Side-chain swaps in a nanobody against transcription elongation factor 1 homolog

The target is transcription elongation factor 1 homolog, a small protein from the bony fish group Euteleosteomorpha. Its site combines loop residues, a short strand and one face of a helix.

Target sequence: KAHEPTHSMGRRKSKRKPPPKKKLTGNLDTQFTCPFCNHEKSCDVKMERTRNTGIISCTVCLEEFQTPITYLSEPVDVYSDWIDACEAANQ

Starting nanobody: EVQLVESGGGLVQAGGSLRLSCVASGIFASLDKVAWYRQPPGNERDWVATIKDEETRAADSVKGRFTVSRDNAKNTLYLQMNSLEPEDTATYYCWDMSNPIWGQGTLVTVSS

Predicted starting complex, target first:
């Protein structure tokens, strides 16, 4: 019993892989407004899951914050913690 | 515990210059990640300028007119303010990102 696959998709000389697509949710980490300088879409969130730490920083004023995270945490949770901490500091 | 004390505020004519100081004191006081903010009368606190490690940033409204610097030997952060405008009238605060406590502030009034 022989099964012969045929070339069904046309030939390509190059096997270049497309770049990995970023998840649409990855763009959400740039949609936060910095609570210190009020610059929109300025904050980068890094989820360091091996250290259970979320780190958020503003690319404009360089303010930063880090907070513990869990495997369920999302970038918005880090931002929410930052806003809470700012409110506490303003007392 | 770290404490920040701002000074150098006062009344100045428009177009003038003023240098603010912020002295950090306390065990392990450090000015590695510090910033200036200001609160105009009746308004919210606005970011002015940051010095973080070796990098400085300033708000667009003060860029080219205000310069942030520090003197580690004196544990002092400075804000040099040139070409002052009435809109710069505010209480100025220093802020330590490592010890997030606001100081008492120093009032700057710029008359026209």
């Amino acid at each position: 019993k022989a099964h012969e696959p045929t070339h069904s998709m046309g030939r390509r000389k190059s096997k270049r892989k497309p770049p990995p697509k970023k998840k649409l949710t990855g763009n959400l980490d740039t949609q936060f407004t910095c609570p210190f300088c009020n610059h929109e879409k300025s904050c980068d969130v890094k989820m360091e899951r091996t250290r259970n730490t979320g780190i958020i920083s503003c690319t404009v004023c360089l303010e930063e914050f880090q907070t513990p995270i869990t495997y369920l945490s999302e970038p918005v949770d880090v931002y929410s913690d930052w806003i809470d901490a700012c409110e506490a500091a303003n007392q | 515990e770290v404490q920040l004390v701002e000074s150098g505020g006062g009344l100045v004519q428009a177009g003038g210059s003023l240098r603010l100081s912020c002295v950090a004191s306390g065990i392990f006081a450090s000015l590695d990640k510090v910033a200036w903010y200001r609160q105009p009368p009746g308004n919210e606190r606005d970011w002015v300028a940051t010095i973080k490690d070796e990098e400085t940033r300033a708000a667009d409204s003060v860029k080219g007119r205000f310069t942030v610097s520090r003197d580690n030997a004196k544990n002092t952060l400075y804000l040099q303010m040139n070409s002052l405008e009435p809109e710069d009238t505010a209480t100025y605060y220093c802020w330590d990102m490592s010890n997030p406590i606001w100081g008492q502030g120093t009032l700057v009034t710029v008359s026209s």

Numbering is sequential along each chain, without an antibody scheme. On the target, the loops supply F36, C37 and T59 to C61, the strand L62 to F65, and the helix W82, A85, C86, A89 and N90. Every swap is in the binder and is judged against the baseline, the best design so far. However plausible, all structures and binding effects here are computed, not measured.

Trial 1 installs A58Y in CDR2 and P100Y in CDR3, and the result is predicted to be a superior binder. Proline only grazes target A89. Tyrosine packs against target F36, F65, W82, A85 and A89, and hydrogen-bonds to W82 and the E64 backbone. Position 58 has no steady contact before or after, so filling this hydrophobic pocket is the likelier cause, though the swaps are not tested separately. Both enter the baseline.

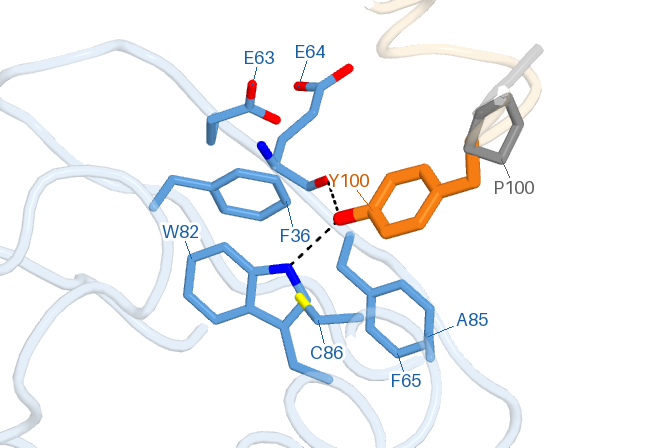
P100Y near target F36, F65 and W82, with the old side chain gray, the new one orange and target residues blue. Only one of the repeated predictions is pictured each time, with dashes for its possible hydrogen bonds; the text follows the consensus of the predictions, so the two can differ.

Trial 2 pairs S30N in CDR1 with Y100F, and the computed verdict is stabilizing for binding. Without the hydroxyl, the ring gives up both hydrogen bonds and its packing on target F36 and W82, but keeps F65, A85 and A89 and adds C86. Binder M97 also gains target L62. Neither residue at 30 makes steady contact. The pocket may prefer a wholly nonpolar ring, although S30N could contribute indirectly. Both swaps carry forward.

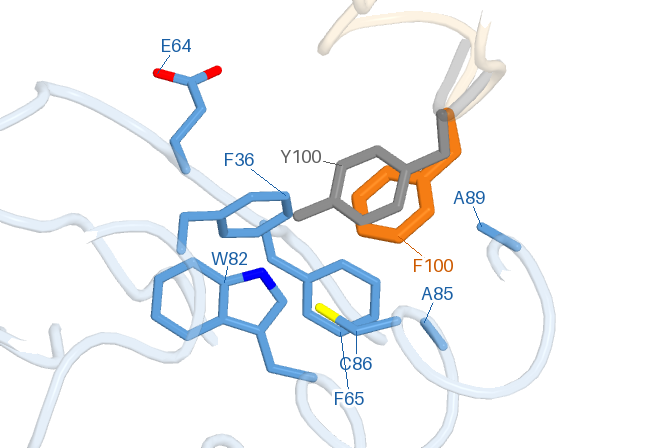
Y100F near target F65, A85, C86 and A89.

Under trial 3's CDR2 swaps, K52G and E55R, the interface is expected to become far weaker. In the baseline, K52 forms a salt bridge with target E64, hydrogen-bonds to the L62 backbone and packs on both residues, while E55 rests on L62. The variant has no reliable pose, so its contacts are unknown. Glycine cannot do the lysine's work, and arginine reverses a neighboring charge. The baseline stays.

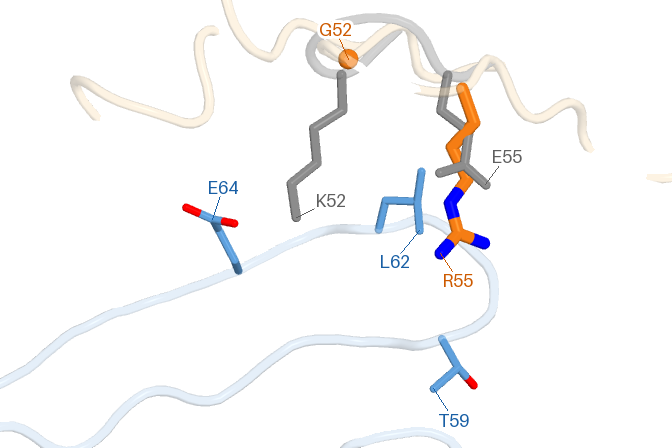
K52G and E55R laid onto the earlier pose, near target T59, L62 and E64.

In trial 4, with T50I and R57L in CDR2, predicted binding suffers badly. Binder T50 hydrogen-bonds to the backbone of target C61, and R57 to that of T59 and V60 while also packing on L62. Neither hydrophobic side chain can make such bonds, which may be why no convincing pose emerges. The pair is dropped.

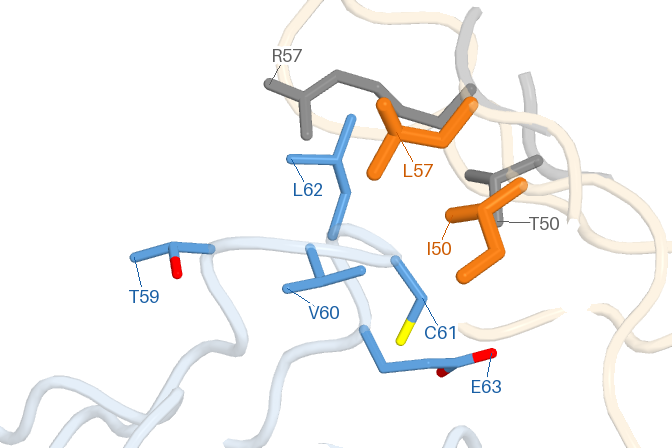
R57L and T50I laid onto the earlier pose, near target T59, V60 and C61.

With K52N and R57T installed in trial 5, the nanobody is predicted to be a far inferior binder. Its placement is uncertain. Both replacements are polar but short and uncharged, so they probably cannot reach the target backbone or replace the salt bridge to target E64. Neither is kept.

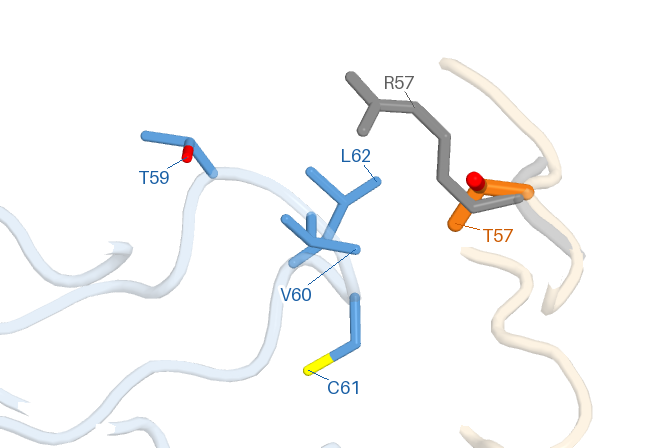
R57T near target T59, V60, C61 and L62.

Trial 6 combines K33G in CDR1 with K52M, and the modelled verdict is strongly destabilizing. Both baseline lysines pack on target E64 and form salt bridges with it. Methionine has roughly lysine's shape without its charge, and glycine offers neither. No dependable pose is found, plausibly because the glutamate loses both partners. The baseline holds.

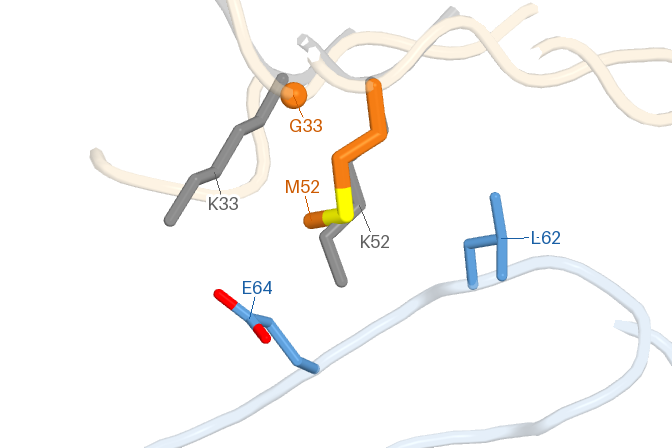
K52M and K33G near target L62 and E64.

Under K52S and R57L, in trial 7, the computed interface becomes much weaker. Again the pose is unresolved. Serine is likely too short to reach the target's L62 backbone, and leucine cannot bond to the T59 and V60 backbone. Both are discarded.

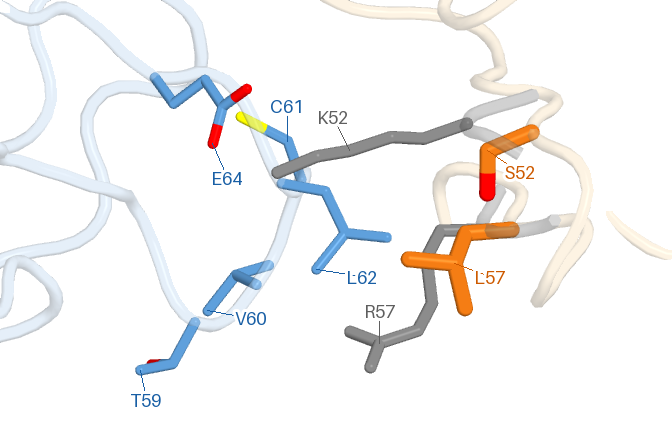
R57L and K52S near target T59, V60, L62 and E64.

In trial 8, with K33R and the CDR3 swap W95N, expected binding suffers severely. Binder W95 packs on target F36 and A89 and hydrogen-bonds to E63. Asparagine lacks that broad ring, whereas arginine at 33 preserves the charge facing target E64. The tryptophan's loss looks the greater, but without a trustworthy pose this is only inference. The baseline is unchanged.

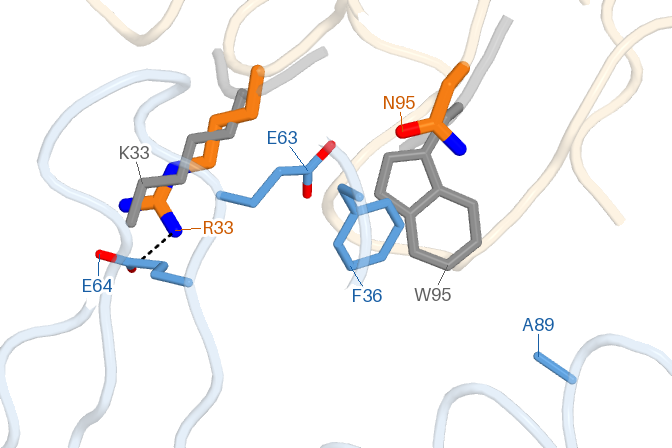
W95N and K33R near target F36, E63, E64 and A89.

Trial 9 installs W95L and F100L, giving what is predicted to be a far poorer binder. It too has no settled pose. Leucine is hydrophobic but lacks the flat surfaces these rings offer target F36, F65 and the helix, and it cannot hydrogen-bond to E63. Hydrophobicity alone seems insufficient at one or both positions. The pair is set aside.

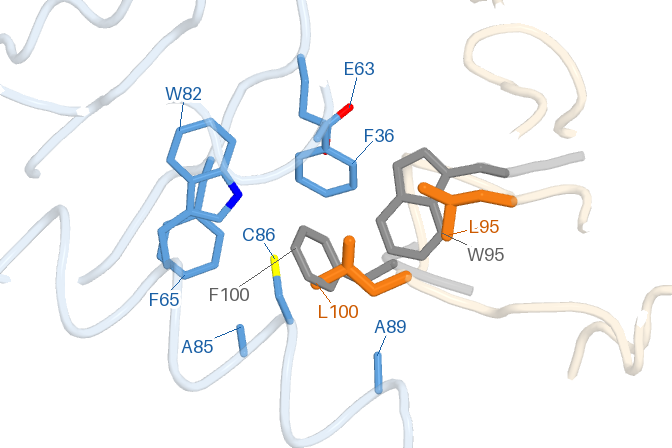
F100L and W95L near target F36, E63, F65 and A89.

Trial 10 makes T50A and R57K, and the predicted verdict is heavily destabilizing. Both new residues pack on target L62, but the hydrogen bonds to the T59, V60 and C61 backbone disappear. Lysine keeps the charge, suggesting that arginine's branched tip, threonine's hydroxyl or both are what this loop needs. Neither swap is adopted.

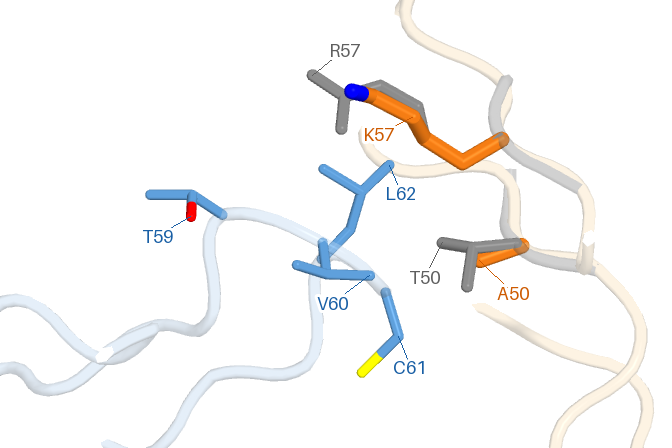
R57K and T50A near target T59 to L62, with the old binder laid onto the new pose.

Under trial 11's A35H in CDR1 and F100Y, the modelled interface becomes far weaker. Alanine only brushes target E63, while histidine hydrogen-bonds to it and packs on it and C61. Y100 bonds to target E63 and W82 and gains F36, but loses A85 and C86. Binder Y37 trades its bond to target E63 for one to the F36 backbone, and T50 gains packing on target C61. Binder K33 and M97 stop packing on target E64 and L62, respectively. Since tyrosine served at 100 earlier, crowding by histidine is a reasonable suspect, and the added bonds evidently do not compensate. The baseline stands.

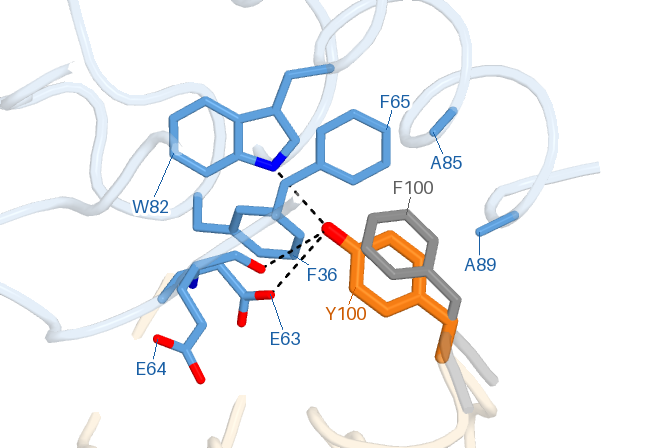
F100Y near target F36, E63, F65 and W82.

In trial 12, with T50S and F100M, predicted binding suffers. Serine keeps the hydrogen bond to the target's C61 backbone. Methionine still packs on target F65, A85 and C86 but loses A89. The decline is milder than in trial 10 and may reflect a less well filled pocket, though threonine's missing methyl could matter too. Both are left behind.

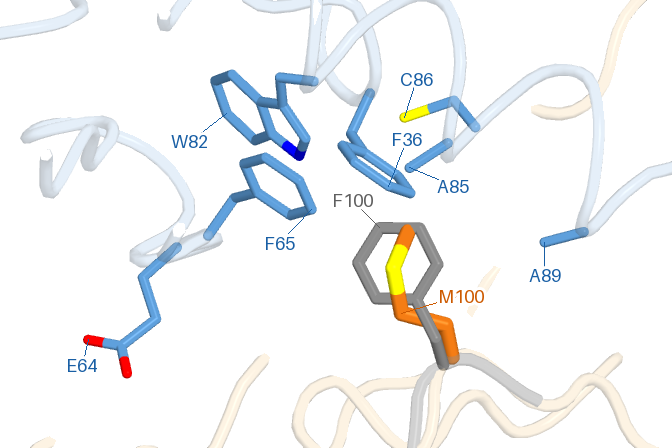
F100M near target F65, A85, C86 and A89.

With K33R and F100R installed in trial 13, a far inferior binder is expected. R33 retains the salt bridge to target E64 but not the packing. R100 merely skims the target pocket that phenylalanine filled, probably because a charged tip is costly to bury among nonpolar residues. The baseline remains.

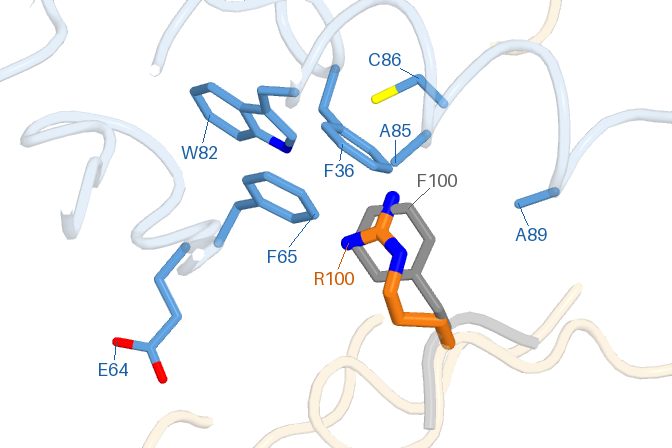
F100R near target F36, F65, A85, C86 and A89.

Trial 14 brings A35P and K52D, with a computed verdict of sharply destabilizing. Proline, like alanine, hardly meets target E63, though it might strain the binder's backbone. Aspartate loses the lysine's salt bridge and hydrogen bond and only grazes target L62, on which binder M97 also stops packing. Repulsion from target E64 is plausible. Neither swap survives.

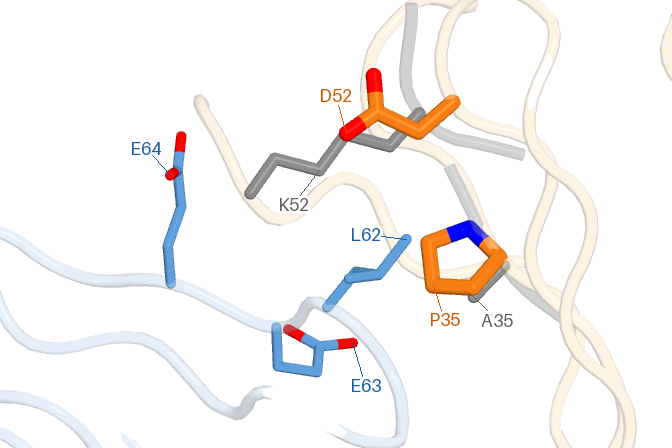
K52D and A35P near target L62, E63 and E64.

Under A35D and the CDR3 swap M97K, in trial 15, the interface is predicted to become much weaker. No credible pose results. Aspartate would put a negative charge beside target E63, and lysine would add a charge where methionine packs on target L62 and E63. The baseline is retained.

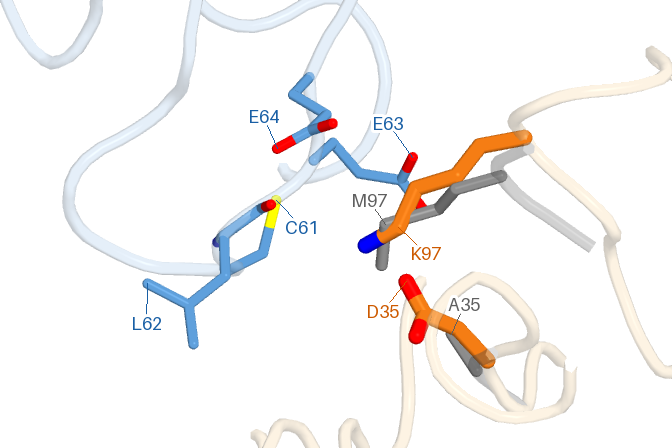
M97K and A35D laid onto the earlier pose, near target L62 and E63.

In trial 16, with A35Q and M97W, modelled binding suffers greatly. The pose is again uncertain. Both replacements are larger and may crowd the space around target E63, but there are no contacts to confirm this. The pair is rejected.

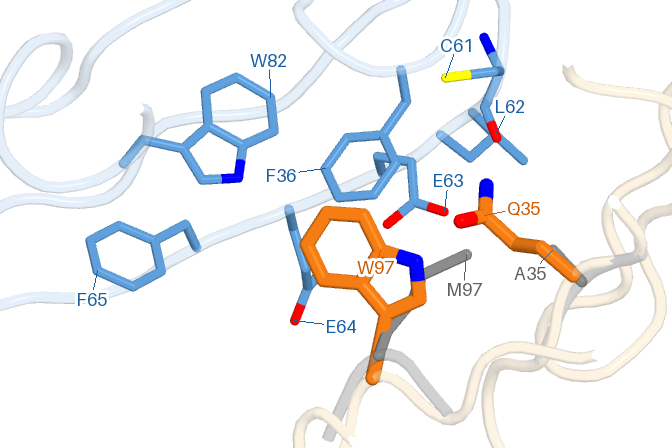
M97W and A35Q near target C61, L62, E63 and F65.

The best design comes from trial 2 and carries S30N, A58Y and P100F relative to the start. It is predicted to bind far better than the starting nanobody, with moderate confidence in its interface.

Final design: EVQLVESGGGLVQAGGSLRLSCVASGIFANLDKVAWYRQPPGNERDWVATIKDEETRYADSVKGRFTVSRDNAKNTLYLQMNSLEPEDTATYYCWDMSNFIWGQGTLVTVSS

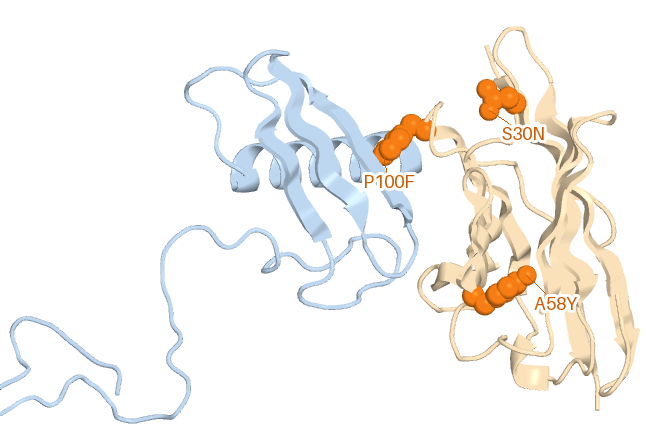
The final complex, with the target pale blue, the binder pale orange and side chains that differ from the start as orange spheres.

For this target, the predictions favor an aromatic ring at binder position 100, preferably phenylalanine, between target F65 and the helix. They favor keeping lysines at 33 and 52 for target E64, T50 and R57 for the backbone of target T59 to C61, W95 for target F36, E63 and A89, and M97 for target L62 and E63. Untested framework residues complete the interface: Y37 on target F36 and E63, W47 on target C37, V60 and C61, and W102 on target N90.

Because every trial pairs two swaps, individual preferences remain inferences. With that caution, the predictions argue against replacing the small alanine at 35, putting charge at 100, shortening or neutralizing K52 and R57, and trading the CDR3 rings for smaller side chains.